Side-chain swaps in a minibinder for a Streptomyces Lrp/AsnC regulator

The starting design is a 64-residue minibinder that lays a helix and a strand against its target, an Lrp/AsnC family transcriptional regulator from Streptomyces. All structures and binding effects described here are computed, not measured.

Target sequence: MTDSVTLDPIDLEILRVLQNDSRTTNRDLATAVGVAPSTCLDRVARLRRTGVILGHELRLDPAKLGRGLEALLSVQVRPHRRELISPFVARIRALPETRALFHLTGPDDYLVHVAVTGTSDLQRLVIDEFTSRREVARVETRLIFQQWDCGPLLPPVPGA

Starting binder sequence: SKEEELINKAKELGEALYEELKKNATKDFEDTVFAYNKEENSIVEFKAEFKDGKASLTKKIHQL

The binder's first strand pairs with a target strand, with Glu30, Thr32 and Phe34 making backbone hydrogen bonds along the target's Val139, Thr141 and Leu143. On the binder's first helix, Leu6 rests against target Leu143 and Phe145, while Leu13, Ala16, Leu17 and Glu20 line the target helix bearing Leu122, Gln123 and Ile127.

Every swap is in the binder. Each trial is built on and compared with the baseline, meaning the best design so far.

Q: Does p.Val33Thr + p.Lys38Glu improve predicted binding?

A: No, it is a regression, and the baseline stays. The binder's strand residue Val33 lies against target Thr141, while its loop residue Lys38 has no stable partner. The variant cannot be placed reliably, so its contacts are unknown. A hydroxyl replacing one of valine's methyl groups may hurt packing, but the swaps are not tested separately.

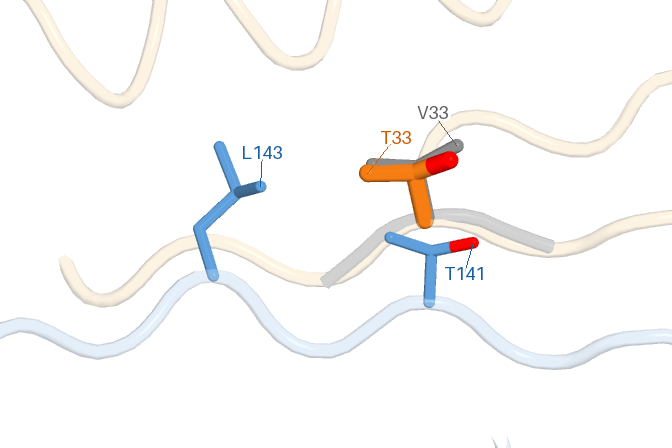
The p.Val33Thr swap, with the old side chain gray, the new one orange, and target Thr141 and Leu143 blue. Throughout, dashed lines are the polar contacts of just the one model drawn; the text counts only contacts that most of the models share.

Q: Is modelled complex formation favoured or disfavoured by p.Phe29Trp + p.Glu30Gln?

A: Disfavoured, so neither swap is kept. On the binder strand, Phe29 nestles against target Thr131 and the stretch from Val136 to Val139, and Glu30 leans on target Arg138. No dependable arrangement emerges for the variant. Tryptophan may be too bulky for this site, though glutamine could also contribute.

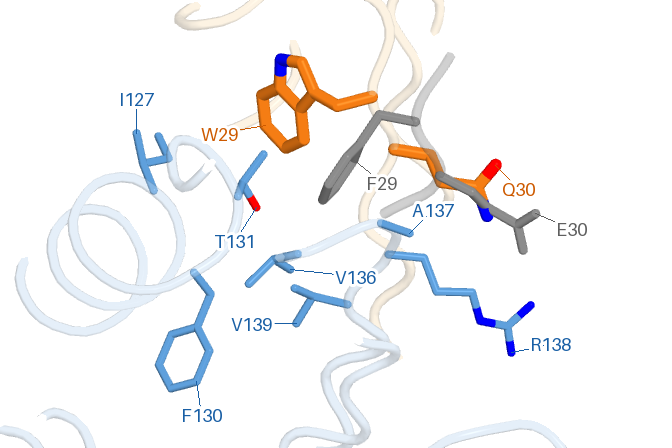
The p.Phe29Trp + p.Glu30Gln swaps beside target Thr131 and Val136 to Val139.

Q: If I order p.Glu20Tyr + p.Lys27Glu, should I expect better or worse binding than the baseline?

A: Better; predicted binding improves, and this becomes the baseline. On the binder helix, Glu20 reaches only target Ile127, whereas Tyr20 also covers Thr131 and Ser132. In the binder loop, position 27 trades hydrogen bonds to the backbone of target Arg134 and Val136 for salt bridges with Arg78 and Arg81. Binder Asp28 and Glu30 gain backbone hydrogen bonds with target Arg78 and Ala137, respectively. Broader aromatic packing and complementary charge could each help, in unknown shares.

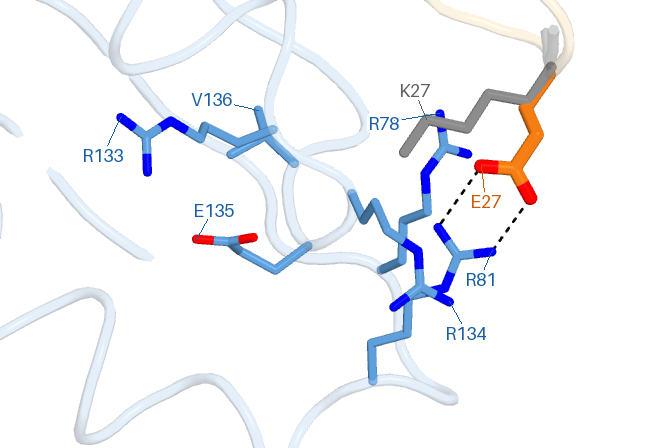
The p.Lys27Glu swap near target Arg78, Arg81, Arg134 and Val136.

Q: Does p.Phe29Ile + p.Thr32Ser show enhanced computed affinity over the baseline?

A: Yes, enhanced, and both swaps carry forward. Binder Ile29 retains phenylalanine's contacts with target Thr131, Val136 and Ala137 but releases Arg138 and Val139, and binder Asp31 now meets Val139. Binder Ser32 preserves the backbone pairing while losing threonine's contact with target Glu140. Smaller side chains may let the strands settle together more comfortably.

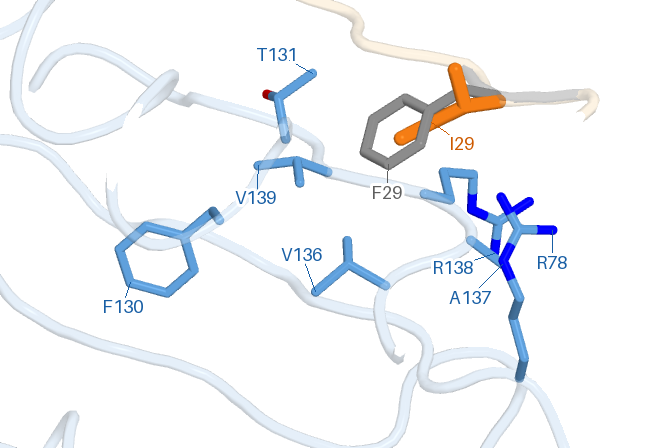
The p.Phe29Ile swap among target Thr131 and Val136 to Val139.

Q: Briefly: p.Tyr36Asn and predicted binding?

A: No real effect, so the baseline stands. Tyr36 on the binder strand touches target Phe145, and the smaller, polar asparagine makes no lasting contact. This aromatic contact appears dispensable.

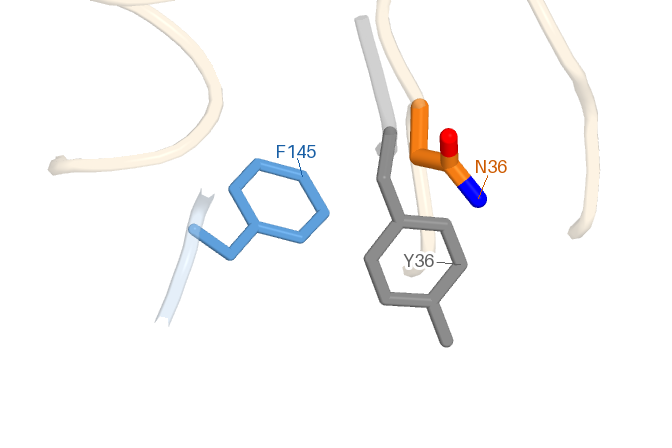
The p.Tyr36Asn swap beside target Phe145.

Q: Judge p.Lys9Val: does modelled binding drop?

A: No, it climbs, and Val9 joins the baseline. Lys9 on the binder helix touches only target Leu69; valine adds Thr119 and Leu143, and binder Leu13 gains target Val126. This lone swap earns the credit, probably because a compact nonpolar side chain suits the target's leucines better than a long, charged one.

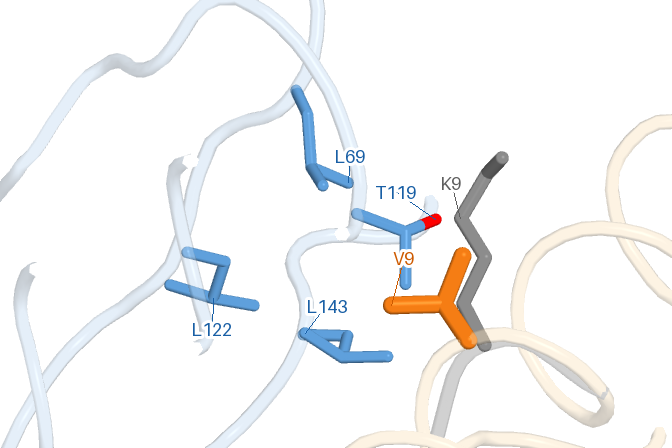
The p.Lys9Val swap among target Leu69, Thr119, Leu122 and Leu143.

Q: Does p.Glu3Ser + p.Glu30Val represent an improvement in predicted binding?

A: Yes, an improvement, and the baseline takes both swaps. Binder helix position 3 only grazes target Phe145 before and after. On the strand, Val30 keeps the backbone bonds and the contact with target Arg138 while removing a negative charge near target Glu140. Binder Lys2 gains packing against target Phe145, and binder Val9 loses target Thr119. Reduced repulsion is plausible, but the trial does not isolate it.

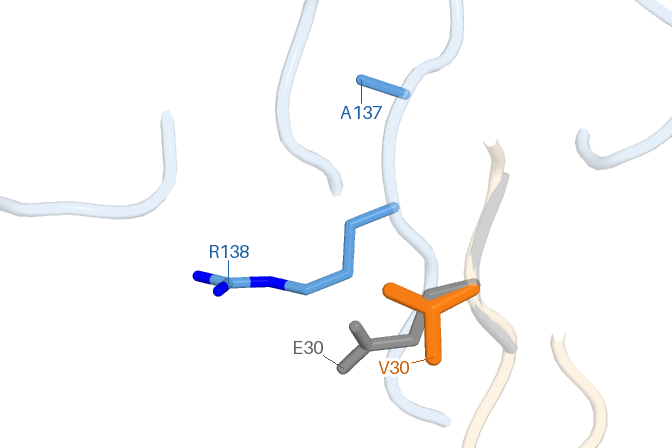
The p.Glu30Val swap beside target Ala137 and Arg138.

Q: Is complex formation predicted to be favoured or disfavoured by p.Asp28Asn + p.Phe34Trp?

A: Neither, and the baseline is unchanged. Asn28 in the binder loop keeps the backbone hydrogen bond to target Arg78. On the strand, Trp34 preserves the pairing and the contact with target Arg142, and hydrogen-bonds to target Glu140 where phenylalanine simply rests against it. The new bond brings no evident net benefit.

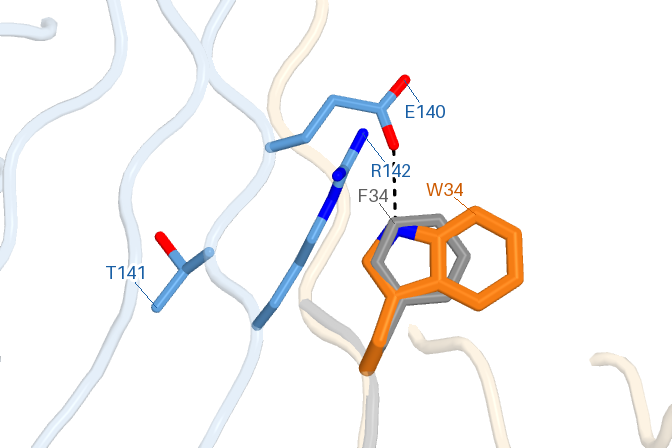
The p.Phe34Trp swap beside target Glu140, Thr141 and Arg142.

Q: Is p.Glu27Trp + p.Tyr36Met expected to bind better or worse than the baseline?

A: Neither; it is about the same and is not kept. Binder Trp27 gives up the salt bridges to target Arg78 and Arg81 and merely brushes Arg78. Binder Met36 takes over tyrosine's contact with target Phe145. Unless methionine compensates, the salt bridges seem to matter less than their appearance suggests.

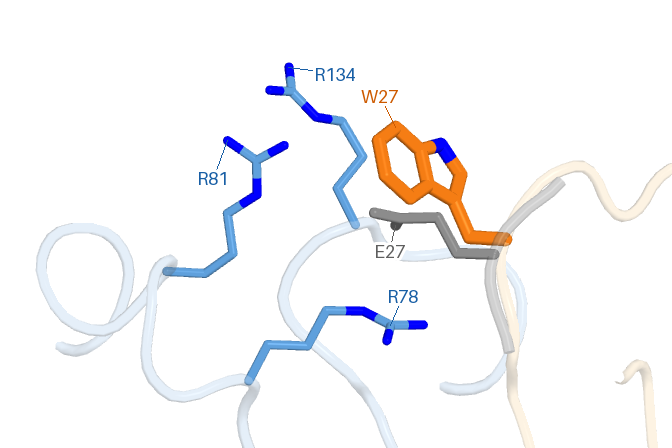
The p.Glu27Trp swap near target Arg78, Arg81 and Arg134.

Q: Does p.Glu27Gly + p.Asp31Leu show enhanced predicted affinity?

A: No, diminished, so both swaps are dropped. Binder Gly27 loses hold of the target arginines, and Leu31 still touches target Thr131 and Val139 but cannot make aspartate's hydrogen bond to Thr131. Binder Leu17 and Ile29 also lose Thr131, and Asp28 loses its bond to target Arg78. Since the previous trial tolerates losing the salt bridges, the missing Thr131 bond or a floppier glycine loop is the likelier cause.

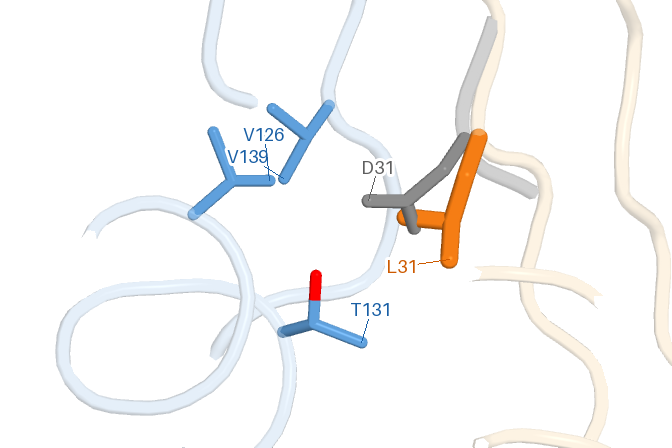
The p.Asp31Leu swap among target Val126, Thr131 and Val139.

Q: Briefly: p.Val30Glu + p.Lys38Glu and computed binding?

A: No appreciable effect; the baseline stays. Binder position 38 touches target Phe145 with either side chain. Binder Glu30 keeps the strand pairing but restores the negative charge near target Glu140, so that repulsion looks modest at most. Tolerance of Glu38 here also points toward Thr33 as the problem in the first trial, although the surrounding sequence differs.

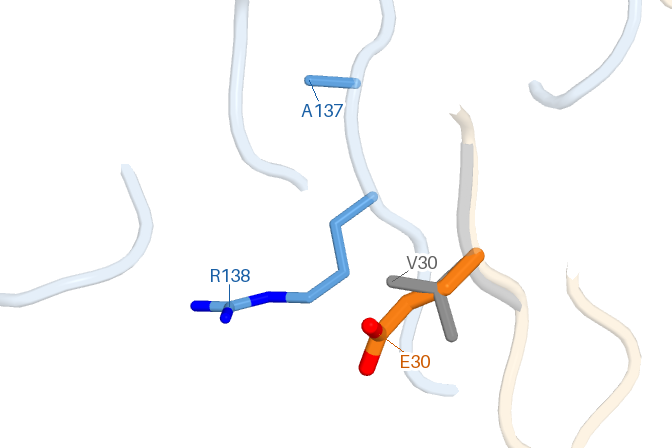
The p.Val30Glu swap beside target Ala137 and Arg138.

Q: Judge p.Ser3Arg + p.Phe34Trp: does predicted binding drop?

A: Yes, it drops, and the variant is set aside. Binder Arg3, like serine, only skims target Phe145, while neighbouring Lys2 loses its packing there. Binder Trp34 keeps the pairing and target Arg142 but loses Glu140, and binder Val9 regains target Thr119. Tryptophan is tolerated alongside Asn28, so suspicion falls on arginine or the combination; the contacts do not settle it.

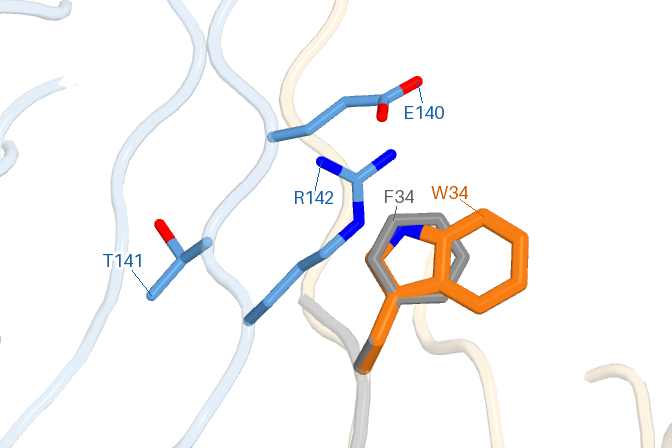
The p.Phe34Trp swap with target Glu140, Thr141 and Arg142.

Q: Does p.Lys2Gly + p.Glu12Tyr improve modelled binding?

A: No; it is neither better nor worse, and the baseline holds. On the binder helix, Gly2 forfeits lysine's hydrogen bond to the backbone of target Phe145 and most of its contact. Tyr12 keeps glutamate's contact with target Thr119 and adds packing and a hydrogen bond to Gln123. Binder Val9 exchanges target Leu69 for Thr119, and binder Leu13 loses target Val126. Gains and losses may cancel.

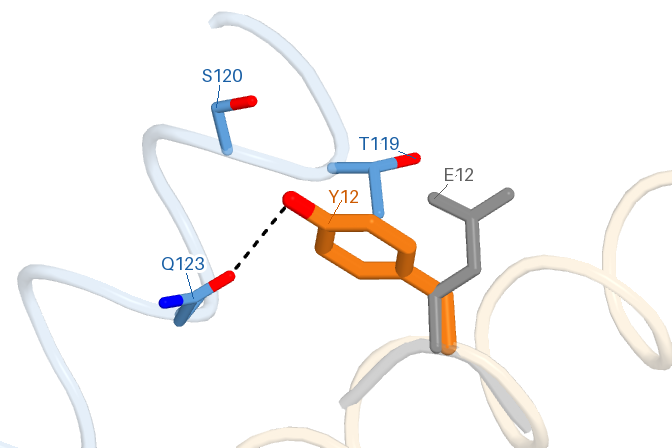
The p.Glu12Tyr swap near target Thr119, Ser120 and Gln123.

Q: Is computed complex formation favoured or disfavoured by p.Asp31Asn + p.Phe34Ile?

A: Neither, so the swaps are not kept. Binder Asn31 loses target Val139 but retains the hydrogen bond to Thr131, and binder Ile34 reproduces phenylalanine's contacts. Set beside the Leu31 variant, this suggests that hydrogen bonding matters more than charge at position 31. Position 34 apparently needs no aromatic ring.

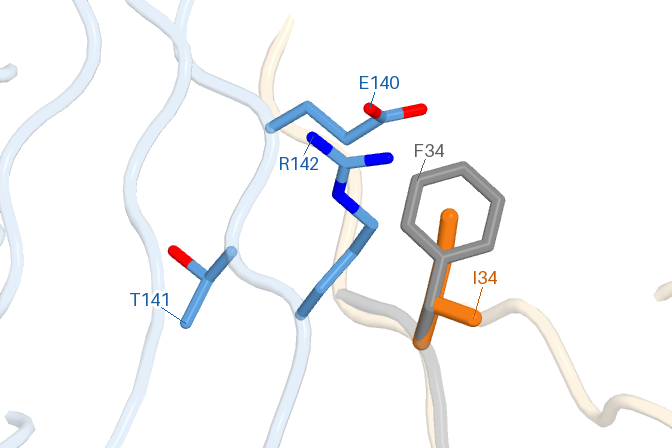
The p.Phe34Ile swap beside target Glu140, Thr141 and Arg142.

Q: If I order p.Leu13Gly + p.Leu17Met, should I expect better or worse binding?

A: Far worse; predicted binding falls sharply, and the baseline is retained. On the binder helix, Leu13 sits among target Leu122, Gln123, Val126 and Thr141, and Leu17 covers target Ile127 and Thr131. The variant yields no trustworthy bound structure. Glycine probably hollows out this hydrophobic patch and weakens the helix, though methionine's part cannot be separated.

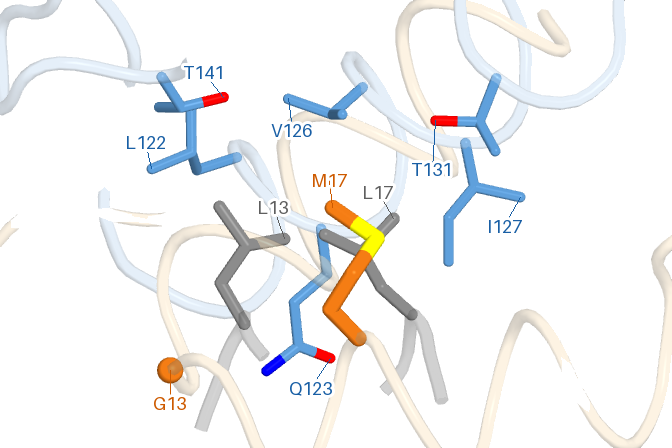
The p.Leu13Gly + p.Leu17Met variant laid onto the earlier design's pose, with target Leu122, Gln123, Val126, Ile127, Thr131 and Thr141.

Q: Does p.Leu13Ile + p.Lys38Thr show enhanced predicted affinity over the baseline?

A: No, comparable, and neither swap is adopted. Binder Ile13 keeps target Leu122 and Gln123 and trades Val126 and Thr141 for Thr119, while binder Thr38 still touches target Phe145. Nearby, binder Val9 shifts from target Leu69 to Thr119, Val33 gains target Leu143, and Leu17 loses target Thr131. The interface seems able to adjust around a similarly sized hydrophobic residue.

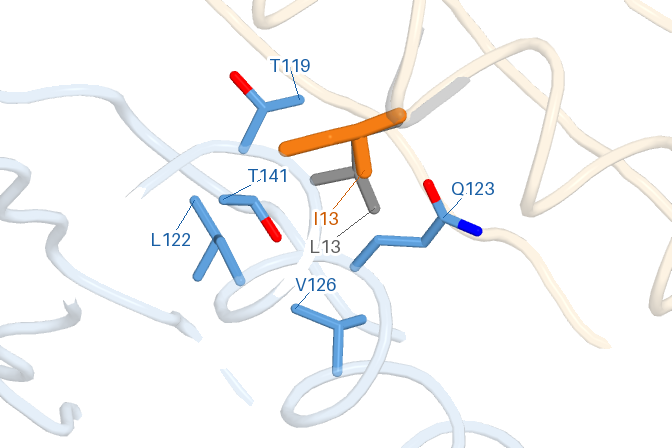
The p.Leu13Ile swap among target Thr119, Leu122, Gln123, Val126 and Thr141.

The best design overall carries p.Glu3Ser + p.Lys9Val + p.Glu20Tyr + p.Lys27Glu + p.Phe29Ile + p.Glu30Val + p.Thr32Ser. Its interface is confidently modelled, and it is predicted to bind far better than the start.

Final binder sequence: SKSEELINVAKELGEALYEYLKKNATEDIVDSVFAYNKEENSIVEFKAEFKDGKASLTKKIHQL

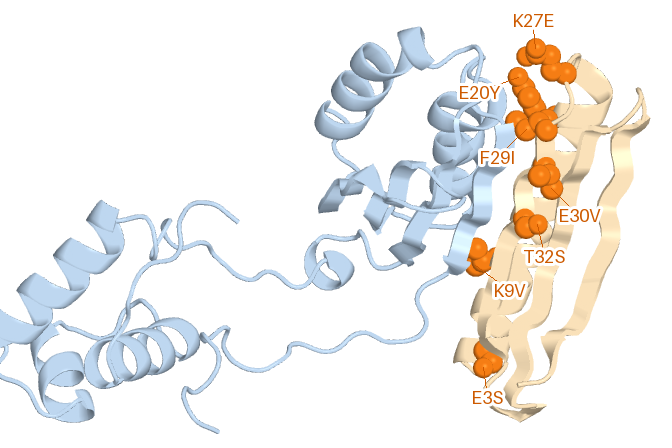
The whole final complex, with the target pale blue, the binder pale orange, and side chains that differ from the start as orange spheres.

For this target, the predictions favour a binder strand, positions 30 to 34, paired with target Ala137 to Leu143, alongside a helix with a hydrophobic face at positions 6, 9, 13 and 17. Valine at binder position 9 has the clearest individual support, and leucine or isoleucine serves at 13. Evidence from paired swaps favours tyrosine at 20, isoleucine at 29, serine at 32, and aspartate or asparagine at 31 to hydrogen-bond with target Thr131. Binder Glu27 and Val30 suit their surroundings but appear replaceable, and positions 34, 36 and 38 allow some variety.

The predictions disfavour stripping the side chain from binder position 13 above all, and argue for caution with tryptophan at 29, threonine at 33, arginine at 3, and glycine at 27 together with leucine at 31. Each of these warnings is inferred from a paired swap.